# Shaping a nanobody against a protein of the glucose-6-phosphate isomerase group

An aspartate in a surface loop is the most distinctive residue of this site, with the first and second binding loops of the starting nanobody, CDR1 and CDR2, gathered around it. The target is a protein from the Terrabacteria group, possibly a single domain, classed with thermophilic glucose-6-phosphate isomerase and related metalloenzymes.

Target sequence: MENRLFKLSQVAQGDDKEAKKTVVYTSDSTTAAVWVVKPNQFIPTHKHTTSDDLWICIQGTGVVYPEKDKEVPFTKGDMLLSTKDAQHGLKNTGNEDIILVSVIAPFPSDFVGLE

Starting nanobody: EVQLVESGGGVVQPGGSLRLSCAASGFTFSDYHMYWYRQAAGIERELIASISARGRAIYVDSVKGRFTISRDNSENTMYLQMNSLRAEDTGLYYCAKYPRPAGRIYQVDQGFKDVWGQGTLVTVSS

Predicted complex (target, then binder):
Amino acid sequence: MENRLFKLSQVAQGDDKEAKKTVVYTSDSTTAAVWVVKPNQFIPTHKHTTSDDLWICIQGTGVVYPEKDKEVPFTKGDMLLSTKDAQHGLKNTGNEDIILVSVIAPFPSDFVGLE
Amino acid sequence: EVQLVESGGGVVQPGGSLRLSCAASGFTFSDYHMYWYRQAAGIERELIASISARGRAIYVDSVKGRFTISRDNSENTMYLQMNSLRAEDTGLYYCAKYPRPAGRIYQVDQGFKDVWGQGTLVTVSS
């Protein structure tokens, strides 16, 4: 039987060189991952051509980039919805790791870098 | 070893049709989501359609209603039926696989989608 209960504290692992994405699961229709973003690291601004990406911040504080030339605070308890073609990126401006959950639907999805 | 081999490209007039195939080997095809991308000259590869392991299709807006993605898991083959072709559909067409199996829930290492075929050329010209 597949495990359906995931302990995000056991999944979340950062990388000293760059923000790390760890896939928690992929089903036929959705995928979820945990990002760990250390201070001064960032998730490059990107979009998904055919999918929504839902970001849920469970630890830390930084800024997100929901529109060109716009920084918006993003902290524990915040949720960012990026619908198809909506840019999204993040920079950790705080002094602790950012941990966020990403849910992408529908899946499969692509990744289109914007910078 | 994982291999993807595209075929079925050619030269057609505007309004014409082509059917592309992607023959897969070296992995359990039925477990994986699959993609069609295309690349026009001077442009990065772009996603045009994807199909889940269980056959659910997703299209970009520019090909909806004209292209149909399908798969035959018993033949380890994915297809792209292209109808009502336009000049802007000209390019190299690639199939790709998602790097992890569908329908499994597990922690995975970061990896890159790095398995592509060689491409099959589609030219739409009058």

All structures and binding outcomes here are predicted, and none is measured. Each variant is made from, and compared with, the best design so far, called the parent. Swaps are always in the binder.

## CDR2 and the start of the CDR3 contact

The first variant changes serine 50 to glutamate and isoleucine 105 to leucine. In the parent, Ser50 rests against target Pro108, and Ile105 against target Phe6 and Tyr25. The result is a large predicted loss, and no reliable complex is modelled. A longer, charged side chain may fit poorly beside the proline ring, but the effects of the swaps cannot be separated.

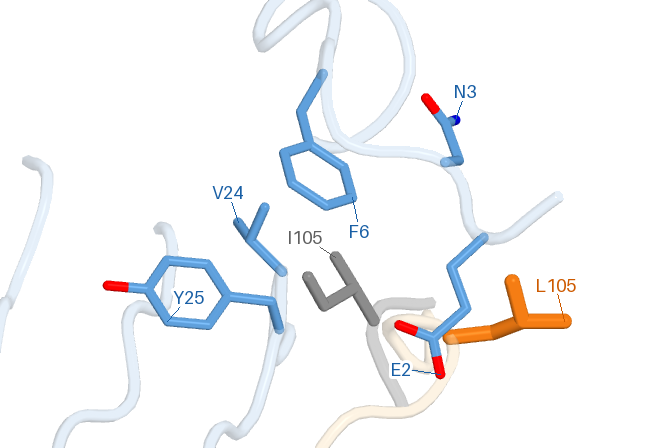
Isoleucine 105 to leucine near target Phe6 and Tyr25, with the old side chain gray, the new one orange and target residues blue. In every panel, a dashed line is a polar contact in that particular model; the description keeps to bonds found in a majority of the models.

Serine 50 to threonine, again beside target Pro108, is next paired with tyrosine 106 to phenylalanine, where the binder's backbone hydrogen-bonds to that of target Val24. A predicted loss follows. The binder's placement is uncertain, so the contacts cannot show whether the added methyl or the missing hydroxyl matters.

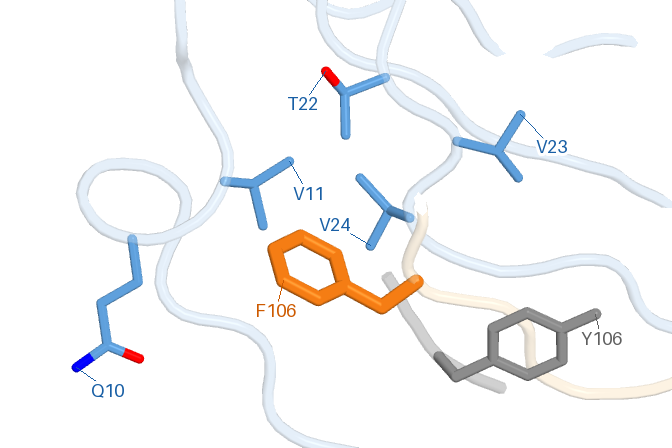
Tyrosine 106 to phenylalanine near target Val11, Val23 and Val24.

Another variant combines tyrosine 106 to leucine with arginine 56 to lysine. Binder Arg56 forms a salt bridge with target Asp28, the loop aspartate, hydrogen-bonds to the target backbone at Asp28 and Phe107, and touches target Ser29. This pair also gives a predicted loss, with no trustworthy arrangement of the chains. Lysine keeps the charge but lacks arginine's broad hydrogen-bonding group, which may contribute.

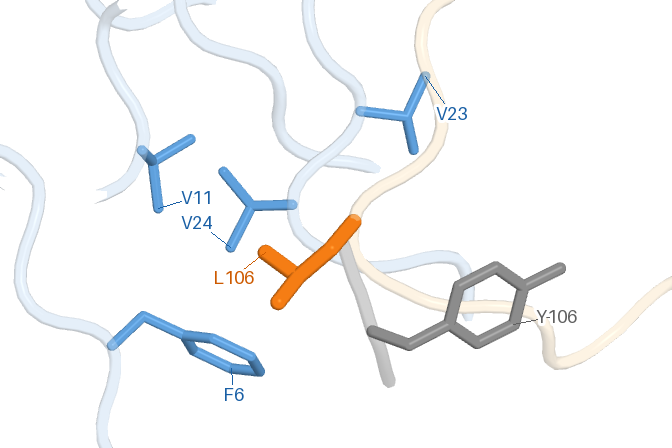
Tyrosine 106 to leucine near target Phe6, Val11 and Val24.

Binder Ser52 hydrogen-bonds to target Asp28. Changing serine 52 to arginine, together with tyrosine 106 to phenylalanine, produces a large predicted loss, and the starting design remains the parent. The model again settles on no dependable complex. Although arginine complements aspartate in charge, it may be too bulky for the serine's place.

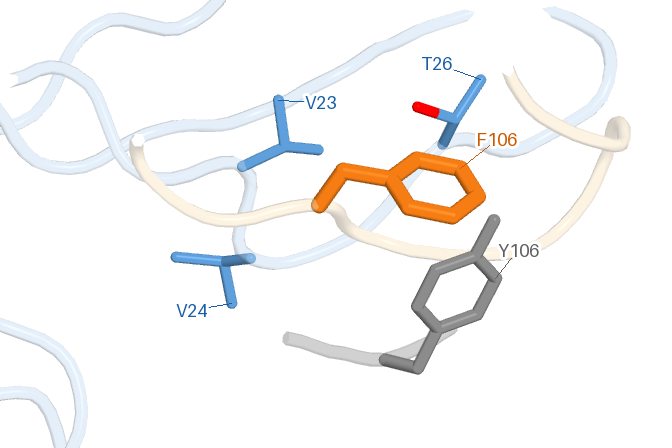
Tyrosine 106 to phenylalanine near target Val23, Val24 and Thr26, with the variant laid onto the parent's pose.

## CDR3 along the target strand

Glutamine 110 to serine alters a residue with no persistent target contact. Predicted binding is essentially unchanged, and the swap is not kept. The serine finds no steady partner either, and a backbone hydrogen bond between binder Arg104 and target Thr26 disappears at no evident cost.

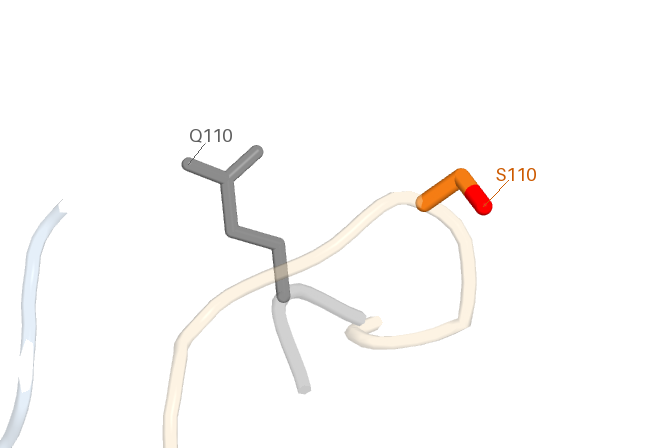
Glutamine 110 to serine, with the parent laid onto the new pose and no target residue close enough to draw.

Tyrosine 106 to proline, made alone, returns to the residue whose backbone pairs with target Val24. It brings a large predicted gain, and this variant becomes the parent. The proline gives up that hydrogen bond and nestles against target Phe6, Val11 and Val24. Further along, binder Val108 now meets target Lys20, and binder Asp109 pairs backbones with target Lys21. Binder Arg104 loses its bond to target Thr26, and binder Ile105 leaves target Phe6. The compact ring probably suits this hydrophobic patch, while its restricted backbone may guide the rest of CDR3 along the target strand.

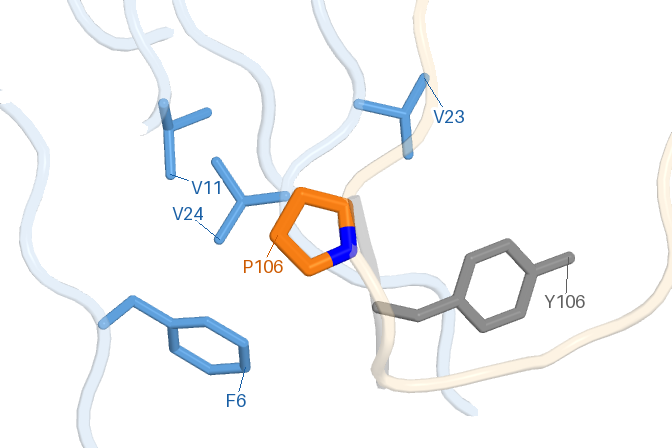
Tyrosine 106 to proline among target Phe6, Val11, Val23 and Val24.

The next swaps flank that proline: alanine 102 to valine and valine 108 to glutamine. The alanine only grazes target Thr26, and the old valine lies against target Lys20. Together they yield a predicted gain, and both are carried forward in the new parent. Binder Val102 reaches target Ser27, while Gln108 keeps the contact with target Lys20. Fuller packing at the first position or a more polar neighbour for the lysine could each help, but neither swap is isolated.

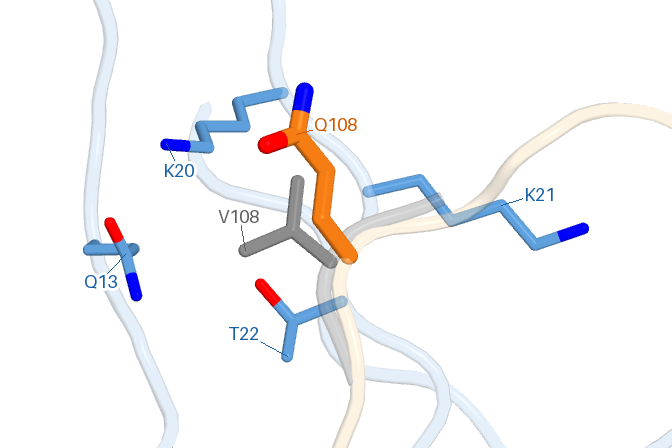
Valine 108 to glutamine near target Gln13, Lys20 and Lys21.

Isoleucine 105 to glycine is tried with aspartate 109 to threonine. Binder Ile105 now only brushes target Val23 and Val24, whereas Asp109 pairs backbones with target Lys21 and lies against both that lysine and target Val23. The outcome is a predicted loss. Thr109 still touches the lysine and bonds to its backbone, but no longer meets target Val23. Gly105 makes only faint contacts, and binder Pro106 slips from target Val24. Glycine may loosen the loop beside the proline, although removing a negative charge near the lysine could also matter.

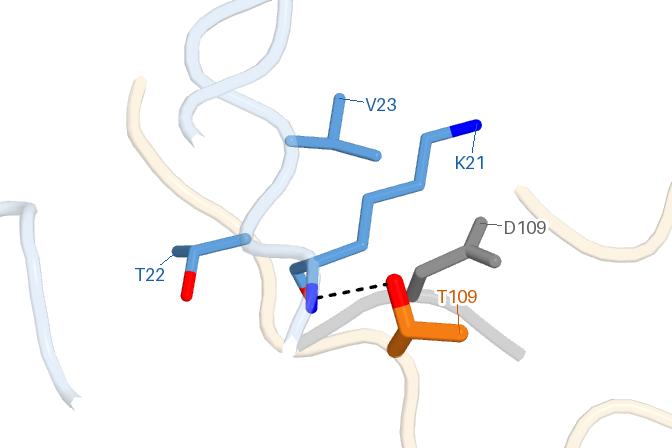
Aspartate 109 to threonine beside target Lys21, Thr22 and Val23.

## The aspartate loop and the adjoining strand

Arginine 54 to leucine changes a CDR2 residue that touches target Asp28 and hydrogen-bonds to it through its own backbone. The prediction is level with the parent, which is retained. Leucine preserves these interactions, suggesting that the position needs no positive charge. Binder Lys64 also moves away from the like charge of target Lys84, without a net benefit.

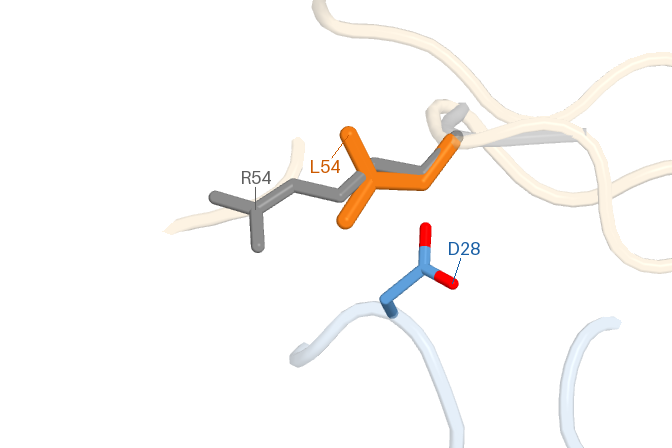
Arginine 54 to leucine beside target Asp28.

Proline 106 to isoleucine and aspartate 109 to glycine replace, respectively, the ring on the target's hydrophobic patch and the residue paired with target Lys21. A predicted loss results. Ile106 only skims target Thr22 and Val23, and Gly109 has no lasting contact. Binder Gln107 loses its backbone bond to target Val23 and binder Arg104 leaves target Asn3, although Ile105 returns to target Phe6. This stretch of CDR3 appears to peel off the strand, which either swap could cause.

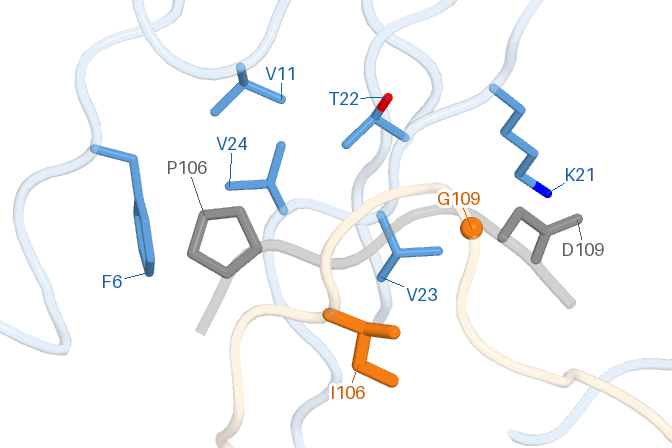
Proline 106 to isoleucine and aspartate 109 to glycine, with target Phe6, Val11 and Lys21 through Val24.

In the parent, Arg104 lies against target Asn3 and Tyr25, and Gln107 pairs backbones with target Val23. Swapping arginine 104 to proline and glutamine 107 to tyrosine gives neither a predicted gain nor a loss, so the parent stays. Pro104 keeps only the contact with target Asn3. Tyr107 retains the backbone bond and also leans on target Val23, which binder Asp109 no longer touches. Small opposing effects may cancel.

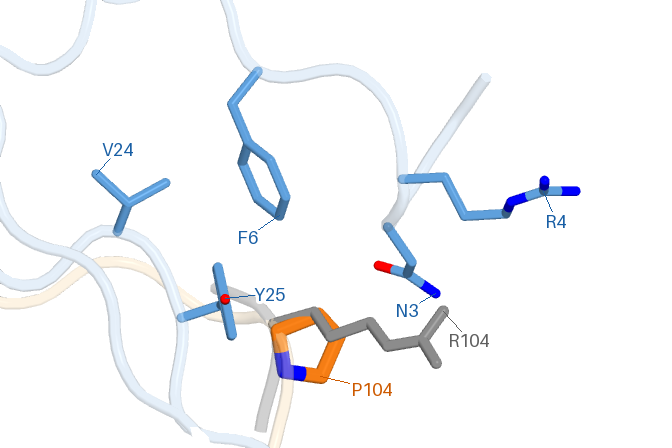
Arginine 104 to proline near target Asn3, Arg4 and Tyr25.

Arginine 56 to serine replaces the salt-bridge partner of target Asp28, while valine 102 to isoleucine enlarges the residue on target Ser27. Predicted binding holds steady, and neither swap is adopted. Ser56 scarcely reaches the aspartate, whereas Ile102 touches both target Ser27 and Asp28. Either the arginine's polar network is worth less than it appears, or the added packing compensates for it.

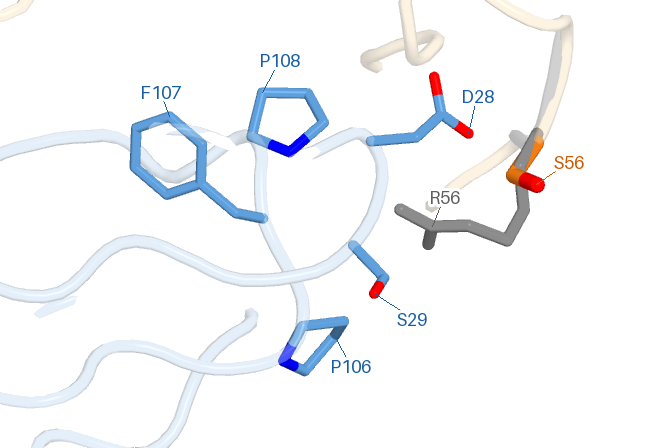
Arginine 56 to serine near target Asp28, Ser29 and Phe107.

## The surface around target Phe107 and Pro108

Serine 50 to valine and serine 52 to alanine remove the hydroxyls facing target Pro108 and Asp28, respectively. The predicted loss is large. Both new side chains still touch the same partners, but alanine cannot make the side-chain hydrogen bond to the aspartate. Leaving that carboxylate less well satisfied is a plausible cause, as is crowding by the branched valine.

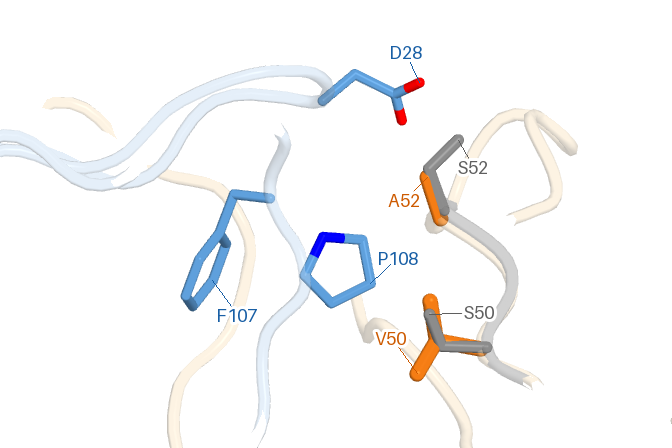
Serine 52 to alanine and serine 50 to valine, with target Asp28, Phe107 and Pro108.

The following variant takes tyrosine 35 to glycine and tyrosine 98 to phenylalanine. Binder Tyr35 covers target Pro108 and Ser109 and hydrogen-bonds to the latter's backbone, while Tyr98 sits against target Phe107. Here too there is a large predicted loss. Gly35 makes no stable contact, Phe98 shifts to target Pro108, and binder Ser50 loses touch with that proline. Binder Lys64 also parts from target Lys84. Removing the ring at position 35 probably leaves a gap, though the other swap may share responsibility.

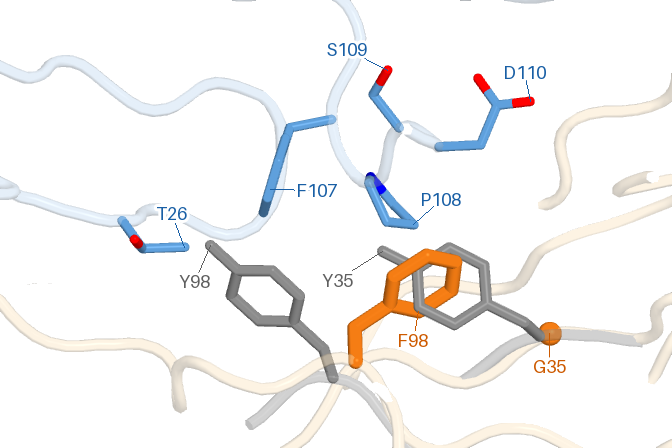
Tyrosine 98 to phenylalanine and tyrosine 35 to glycine near target Phe107, Pro108 and Ser109.

## Backbone contacts from the strand to the aspartate

Glycine 103 to glutamine, at a residue whose backbone pairs with target Thr26, accompanies proline 106 to leucine on the hydrophobic patch. The variant shows a large predicted loss. Gln103 keeps its backbone bond. Leu106 bonds to the backbone of target Val24, as the original tyrosine does, but packs only against target Val11. Binder Ile105 also replaces Arg104 against target Asn3. Proline's fit and rigidity may be worth more than the recovered bond, although a cost of replacing glycine cannot be excluded.

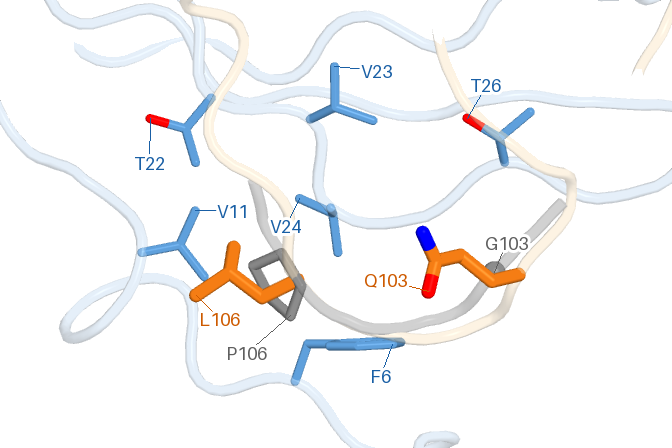
Proline 106 to leucine and glycine 103 to glutamine, with target Phe6, Val11, Val24 and Thr26.

Glutamine 107 to tyrosine is now made alone, at the residue paired with target Val23. It leads to a predicted loss. The backbone bond is gone, and the tyrosine makes only glancing contact with target Thr22. Since the same swap is tolerated alongside binder Pro104, its effect seems to depend on the conformation of the surrounding loop.

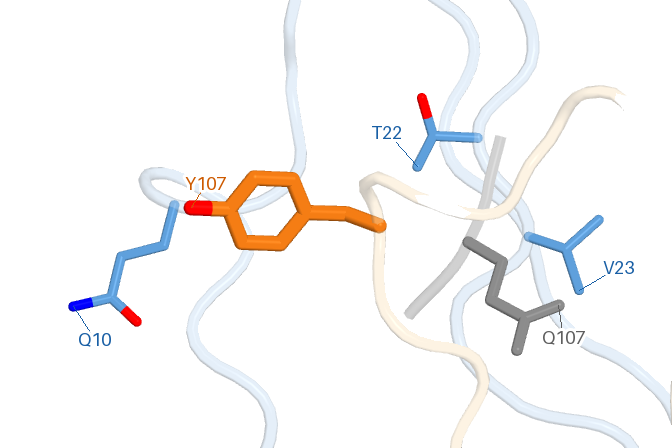
Glutamine 107 to tyrosine near target Gln10, Thr22 and Val23.

Histidine 33 to arginine is combined with proline 106 to tryptophan. Binder His33 hydrogen-bonds to the backbone of target Ser27 and touches target Asp28, Phe107 and Pro108, while the binder's proline occupies the hydrophobic patch. A large predicted loss ensues, and the binder cannot be placed with confidence. Both replacements are bulkier and may overfill their sites, but no reliable contacts are available to test this.

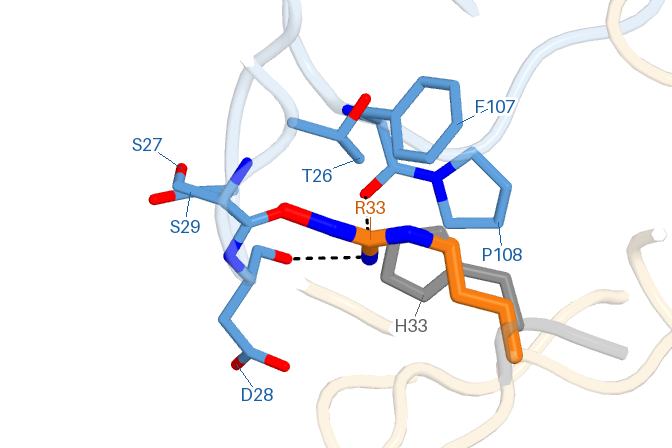
Histidine 33 to arginine near target Ser27, Asp28, Phe107 and Pro108.

Arginine 54 to lysine conserves the charge of a residue lying against target Asp28. No appreciable change is predicted, and the parent stands. Lysine keeps the packing and the backbone hydrogen bond, as leucine does, consistent with a contact that depends little on which of these side chains is present.

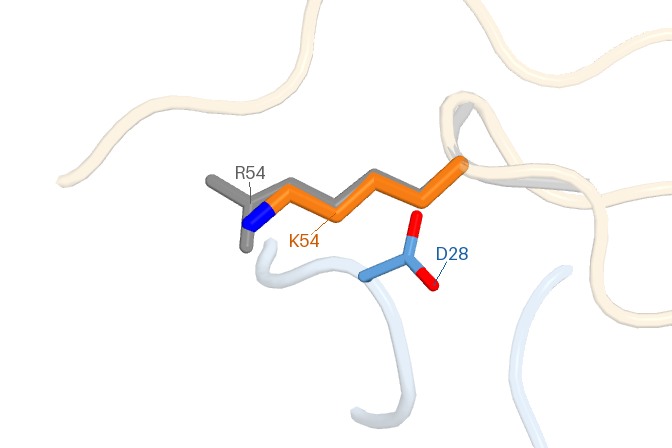
Arginine 54 to lysine beside target Asp28.

## The interface as a whole

The best design carries tyrosine 106 to proline, alanine 102 to valine and valine 108 to glutamine. It shows a large predicted gain over the start, and its interface is modelled with confidence.

Final nanobody: EVQLVESGGGVVQPGGSLRLSCAASGFTFSDYHMYWYRQAAGIERELIASISARGRAIYVDSVKGRFTISRDNSENTMYLQMNSLRAEDTGLYYCAKYPRPVGRIPQQDQGFKDVWGQGTLVTVSS

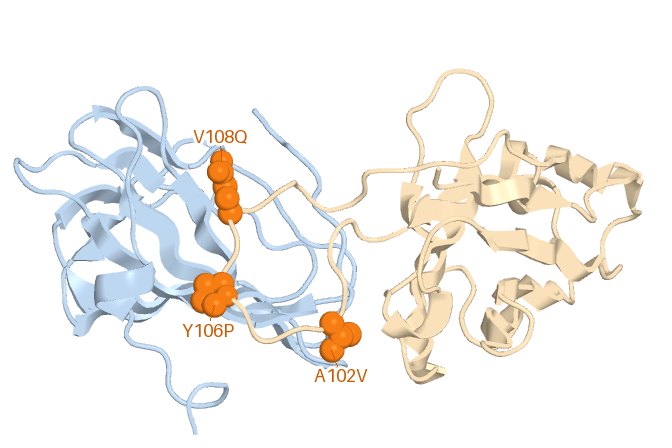
The final complex, with the target pale blue, the binder pale orange and the side chains that differ from the start as orange spheres.

The predictions favor a CDR3 that follows the target strand, with binder Gly103, Gln107 and Asp109 pairing backbones with target Thr26, Val23 and Lys21, respectively. The clearest preference is for proline at binder position 106, against target Phe6, Val11 and Val24. Binder Val102 and Gln108 are favored as a pair.

Around target Asp28, Phe107 and Pro108, the predictions favor keeping the binder's small serines at 50 and 52, histidine at 33 and tyrosines at 35 and 98, although this evidence comes entirely from paired swaps. Binder Phe112 adds aromatic packing against target Ile104, Phe107 and Phe111, among others, but is untested. Positive charge near the aspartate appears less important, since binder position 54 accepts leucine, and position 56 accepts serine when paired with Ile102.

The predictions disfavor variants that enlarge the binder's Ser50 or Ser52, strip their hydroxyls, remove the Tyr35 ring, add glycine to the strand-facing part of CDR3, introduce Tyr107 alone or replace the binder's Pro106.